# Designing a minibinder for a Salinimicrobium receiver domain

The starting design is an 86-residue minibinder that lays a helix, a strand and its N-terminal loop against a response regulator receiver domain-containing protein from Salinimicrobium.

Target sequence: MKTNRELEILIVEDDLIISRLHKFSLKGALKNDIKIVGNGREALSYLDEVAEEKQKILVLLDLNMPVMNGWDFLEACHTRPYANQLVVMVVTSSLFRHDNKRALDYPRVMGFYSKPLRKEHIPQILEHPEVAPLIS

Starting design: GPYGADLTDKEYREFAEELVDEMLENDGKKTYESEGITITLEFKNGKYYFTKEVEEEEFDSRDDLVDRLVEFLKTLEYFQSEDDQQ

Structure prediction before any mutation:
């Protein structure tokens, strides 16, 4: 099994088709393995398990999810030992215009995009200075 | 395209194949909930099945039902013409 131990890629999205579309689109641009989870609780549990073994973790985060939404996730991960390893790109339907400003006020949120991700957005995400050097 | 994606026809086919492969790996049945629609893929007794489930909708007036039906009919047209327009 081929894994990139320096970079973890995590999609946090409860919509089963959109999450797979995002993974499909990313696989067209990189060869890293991509994990999908359906809510913030699953995301925290996964990150708590794997983050120690990774240099950076790219998180594509939807804000509107059941159980634990994206805002709750952002608040919870702030106090984790791995907080500074996260590069969070919010990818959401964004029905509220103020969500952009609020999301970008979180220190590790590095981008805000409307879902579904379009082809032009993929390079913008992957060219981030903390991500680009670690892509396979 | 569906969900606002900008995939090519070839990429849509490849994505669809991935969903079918996932269903086959999930003991021949997989349900996907997406955008208020439930889609089930199944392989059973040598045949493939695609089911789309829609919840019953209730309307208090004739005009509300007519408006909803117009929206639905336009969606059917959109799916049929999407591959031809792009």

Residues belong to the binder unless marked as the target's. Binder helix 1 covers a target helix, with F15 against target I17, R20, L21 and F24. Salt bridges join E11 to target K119 and E22 to target R20, while strand 1 runs past target D15, L16 and I17.

All structures and shifts in binding here come from computation, not experiment. Each variant is built on and compared with the incumbent, the best design so far.

## Helix 1 and the flanking loops

Problem: What do E18D in helix 1 and S81E in the tail do?

Solution: The variant ranks far better and becomes the incumbent. The shorter D18 only grazes target F24, and position 81 has no lasting contact before or after. Elsewhere, Y78 settles against target I18, K115 and P116, which may outweigh some lost packing, but neither change can be credited alone.

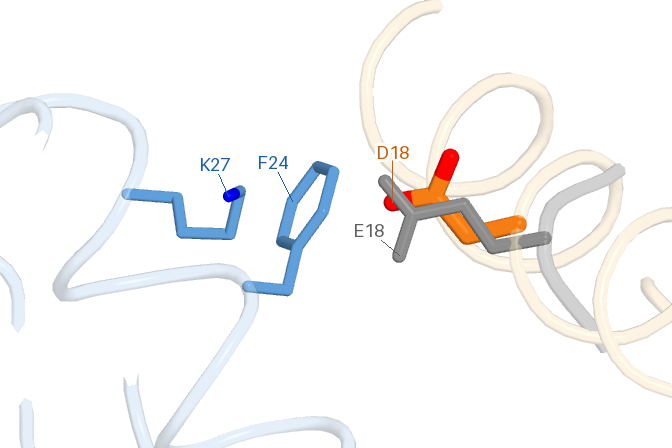
E18D beside target F24 and K27, with the old side chain gray, the new one orange and target residues blue. Only one of the repeated predictions is pictured each time, with dashes for its possible hydrogen bonds; the text counts only contacts that most of the models share.

Problem: How do the loop changes G4D, D6L and F79V fare?

Solution: They score far below the incumbent. L6 loses the hydrogen bonds D6 makes with target K119, and D4 trades a backbone bond to target R118 for a like charge near target E120. V79 gives up the ring's packing on target I17 and L21, and Y78 also disengages.

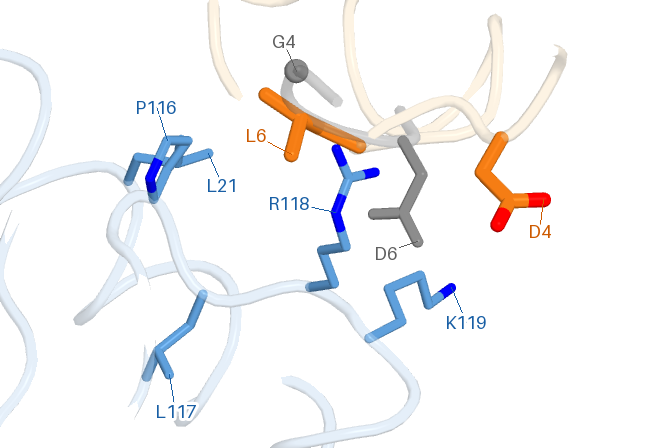
D6L and G4D near target P116, R118 and K119.

Problem: What follows from E22M and Y78L?

Solution: A far weaker binder is expected, and it cannot be placed reliably on the target. Methionine cannot form the salt bridge to target R20, and leucine lacks the ring that lies on target I18, K115 and P116. Either loss could matter.

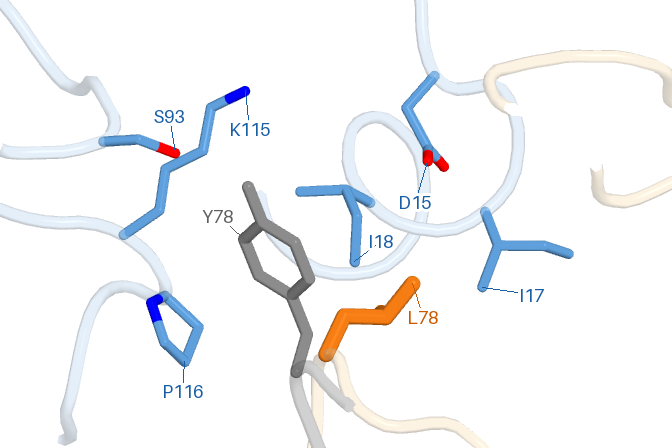
Y78L overlaid on the earlier pose, near target I18, K115 and P116.

Problem: How does the combination D18I, Y32F and F79W compare?

Solution: It ranks better and is carried forward. I18 restores packing on target F24, a natural partner for a nonpolar side chain. In strand 1, F32 keeps target L16 and L16's neighbor I17, and adds target R20. W79 holds target L21 but leaves target I17. Better nonpolar coverage plausibly helps, though no change is isolated.

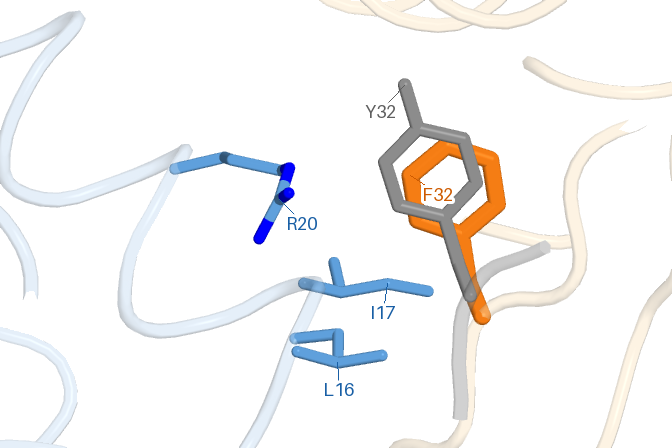
Y32F beside target L16, I17 and R20.

Problem: What happens with E22A and Y78P?

Solution: The pair is computed to be highly unfavorable, leaving the binding position uncertain. Alanine has neither the reach nor the charge to pair with target R20. Proline removes the aromatic surface resting on target I18 and P116 and may constrain the loop.

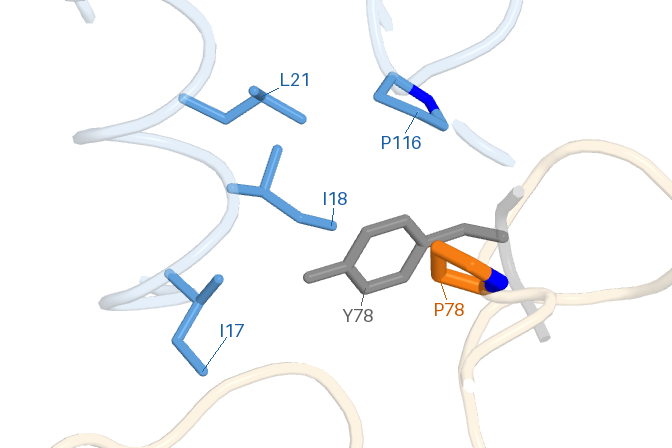
Y78P overlaid on the earlier pose, near target I18 and P116.

Problem: Where do L7M, E14P and L19V leave the design?

Solution: It ranks far worse, with no dependable model of the complex. In the incumbent, L7 only skims the target, E14 lies on target F24 and L19 on target R20. Proline and valine both suit helices poorly, so helix 1 may be disrupted.

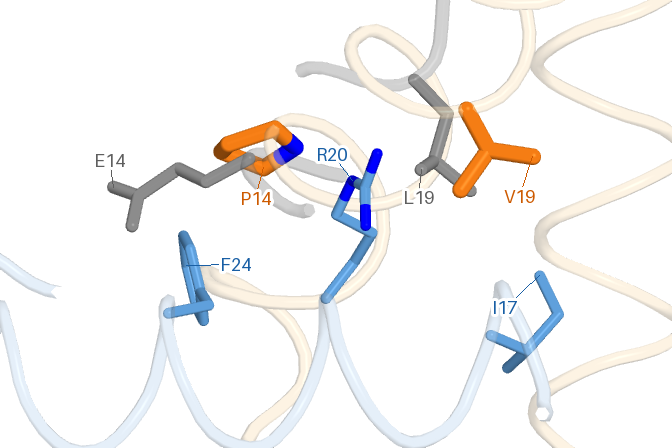
L19V and E14P near target I17, R20 and F24.

## The strand edge and the surroundings of target R20

Problem: Does E33V in strand 1 matter?

Solution: It scores about level with the incumbent and is not kept. Both residues hydrogen-bond to target L16 backbone to backbone, which probably explains why the side chain makes little difference here.

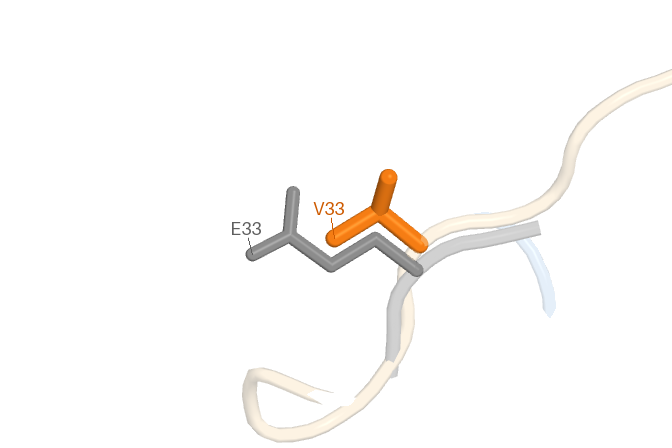
E33V, with no target residue close enough to draw.

Problem: What comes of I18Y, E22Y and E35R?

Solution: This variant is expected to be a much weaker binder. Y18 touches target R20 and F24, but Y22 offers target R20 a hydrogen bond in place of a salt bridge. R35 removes a like charge near target D15, yet loses the backbone bond to it. The added rings apparently cannot cover these losses.

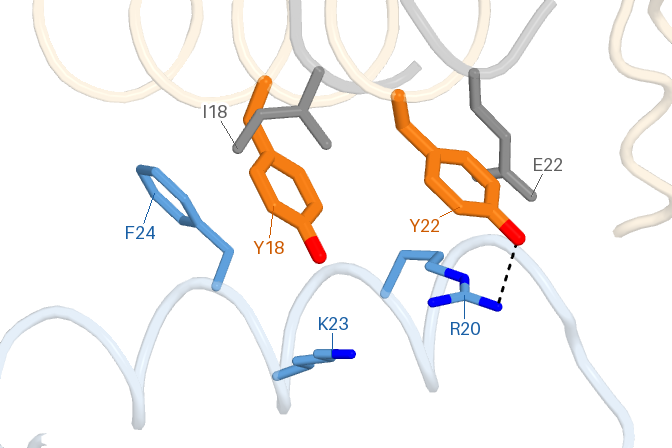
I18Y and E22Y beside target R20, K23 and F24.

Problem: What do G1K and W79V, near opposite ends of the chain, do?

Solution: The ranking is essentially unchanged, and the incumbent stays. Position 1 remains uninvolved, and V79 lets go of target L21. Meanwhile Q80 meets target L95 and E81 forms backbone bonds with target S93 and L95, possibly compensating.

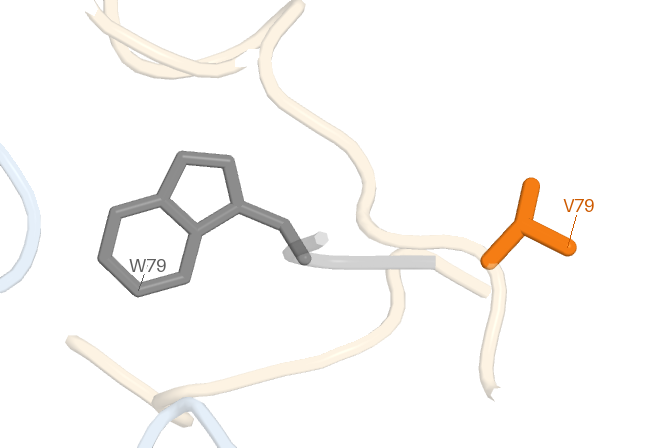
W79V, with the old binder overlaid on the new pose and no target residue near enough to draw.

Problem: How do G1E, L7D and E22R compare?

Solution: They score far below the incumbent and yield no trustworthy placement. R22 would set a positive charge against target R20, and D7 would bring an acid near nonpolar target L21 and F24. Both seem likelier causes than position 1, which has no stable contact in the incumbent.

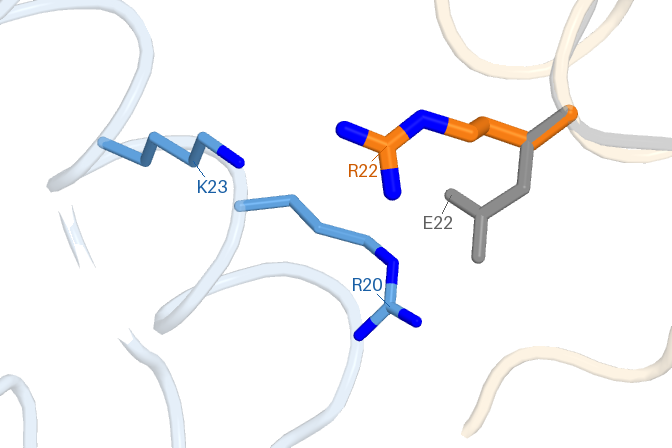
E22R overlaid on the earlier pose, beside target R20 and K23.

## The terminal loops and target P116 to K119

Problem: What is the effect of P2V, L7V and E35R?

Solution: The set is computed to be unfavorable. V2 merely brushes target R118, V7 loses leucine's light contacts, and R35 keeps the backbone bond to target D15. The binder shifts and Y78 leaves target P116, so the cost may lie in overall seating.

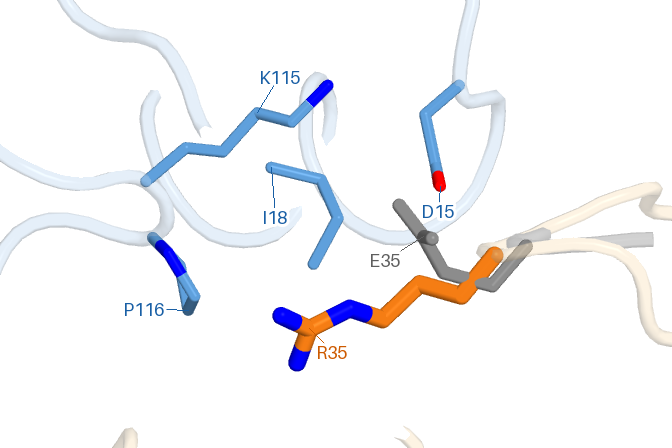
E35R near target D15, I18, K115 and P116.

Problem: How does E11K fare together with E82F?

Solution: The variant ranks worse. F82 gains packing on target P116 and R118, but K11 loses the salt bridge to target K119 and most of its contact with target F24 as the binder moves. The charge reversal may cost more than the tail gains.

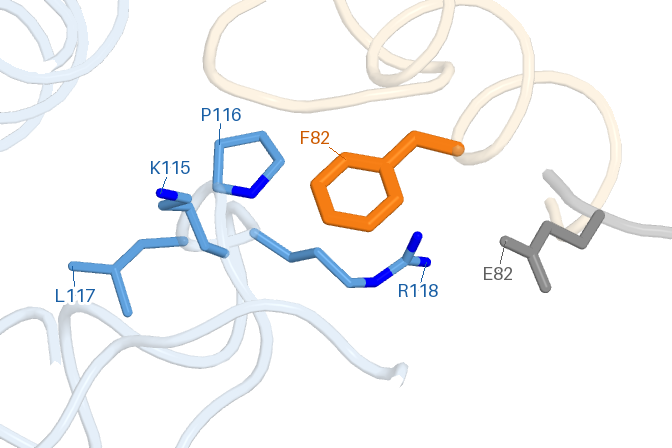
E82F near target P116 and R118, with the old binder overlaid on the new pose.

Problem: What does A5F in the N-terminal loop do?

Solution: It scores above the incumbent and replaces it. Neither residue touches the target consistently. L7 regains target L21, but it also does so with E33V to no benefit, so the contacts do not explain this gain.

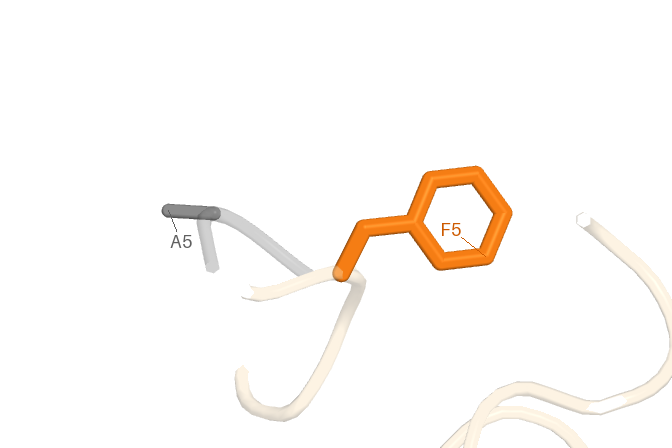
A5F, with the old binder overlaid on the new pose and no target residue in drawing range.

## Helix 1 and strand 1 against the target helix

Problem: What results from E14L and L19W in helix 1?

Solution: They are computed to be strongly unfavorable. L14 keeps target F24, while W19 extends beyond target R20 to target L16 and I17. F32 loses target L16 and L73 loses target I17, suggesting that the bulky indole crowds its neighbors.

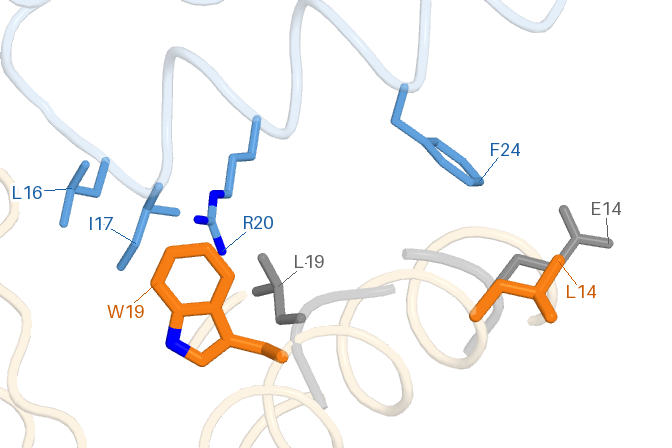
L19W and E14L beside target L16, I17, R20 and F24.

Problem: How does E11K fare together with E33R?

Solution: The result is expected to be a weaker binder. R33 retains the backbone bond to target L16, and K11 still lies on target F24. However, the binder shifts, and target K119 loses both its salt bridge and its contacts with D6, again suggesting that position 11 needs an acid.

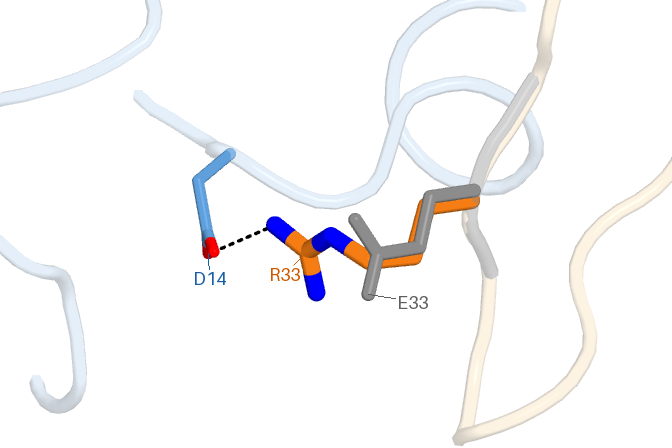
E33R near target D14.

Problem: What do F32Y, E33P and L73V do?

Solution: Together they rank worse. Y32 keeps the same partners, and P33 keeps the backbone bond to target L16 while adding packing there. The shorter V73 in helix 2 no longer reaches target I17, and D6, L7 and Y78 also lose contacts. These scattered losses may add up.

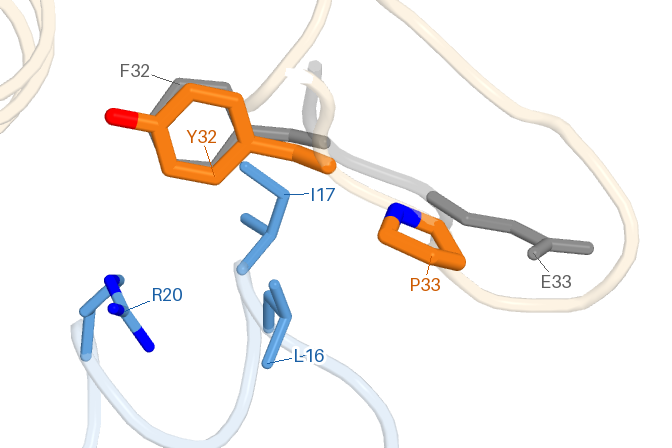
F32Y and E33P beside target L16, I17 and R20.

Problem: What happens with E11D, E14R and S34E?

Solution: The variant scores far below the incumbent, and its position on the target is unresolved. D11 may be too short to reach target K119, and R14 reverses a charge beside target F24. E34 replaces a hydrogen-bond donor to target D15 with an acid likely to repel it.

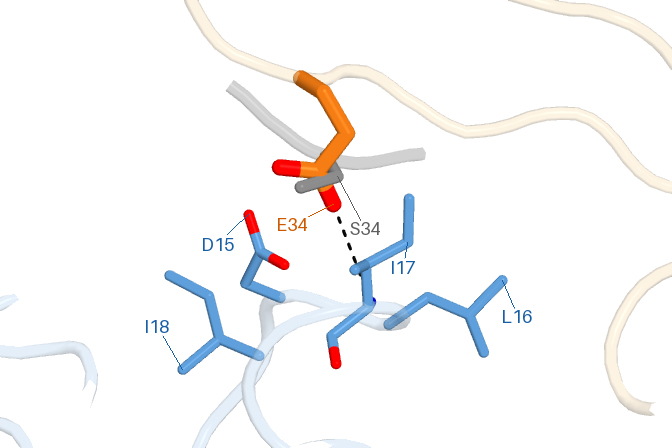
S34E near target D15, L16, I17 and I18.

## The whole interface

The best design is the A5F variant, which carries A5F, E18I, Y32F, F79W and S81E relative to the start. It is expected to be a far stronger binder than the starting design, and its interface is predicted with confidence.

Final design: GPYGFDLTDKEYREFAEILVDEMLENDGKKTFESEGITITLEFKNGKYYFTKEVEEEEFDSRDDLVDRLVEFLKTLEYWQEEDDQQ

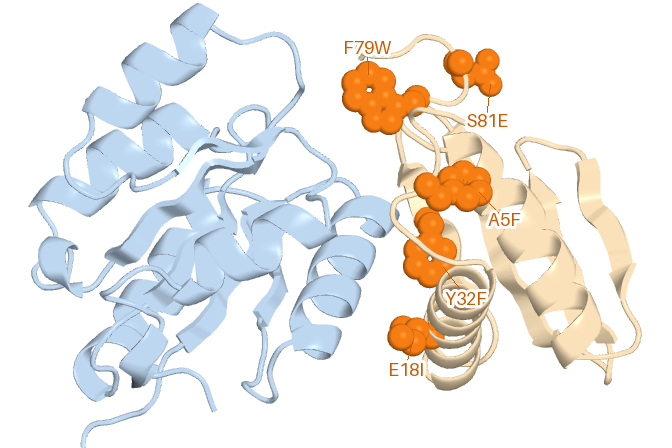
The final complex, with the target pale blue, the binder pale orange and side chains that differ from the start as orange spheres.

The predictions favor nonpolar cover for the target helix: aromatic F15 and F32 at the center, L7 and I18 toward target F24, L19 on target R20, and L73 and L76 on target I17. Y78 adds a ring against target P116. Around this patch they favor glutamates at 11 and 22 facing target K119 and R20, D6 bonding to the backbone of target K119, and a small donor at 34 for target D15. Position 33 works through its backbone and tolerates valine.

The warnings are inferred from combined changes. The predictions argue against removing either salt bridge, replacing L7 or Y78, or introducing proline in helix 1, a bulky ring at 19, an acid at 34 or arginine at 35.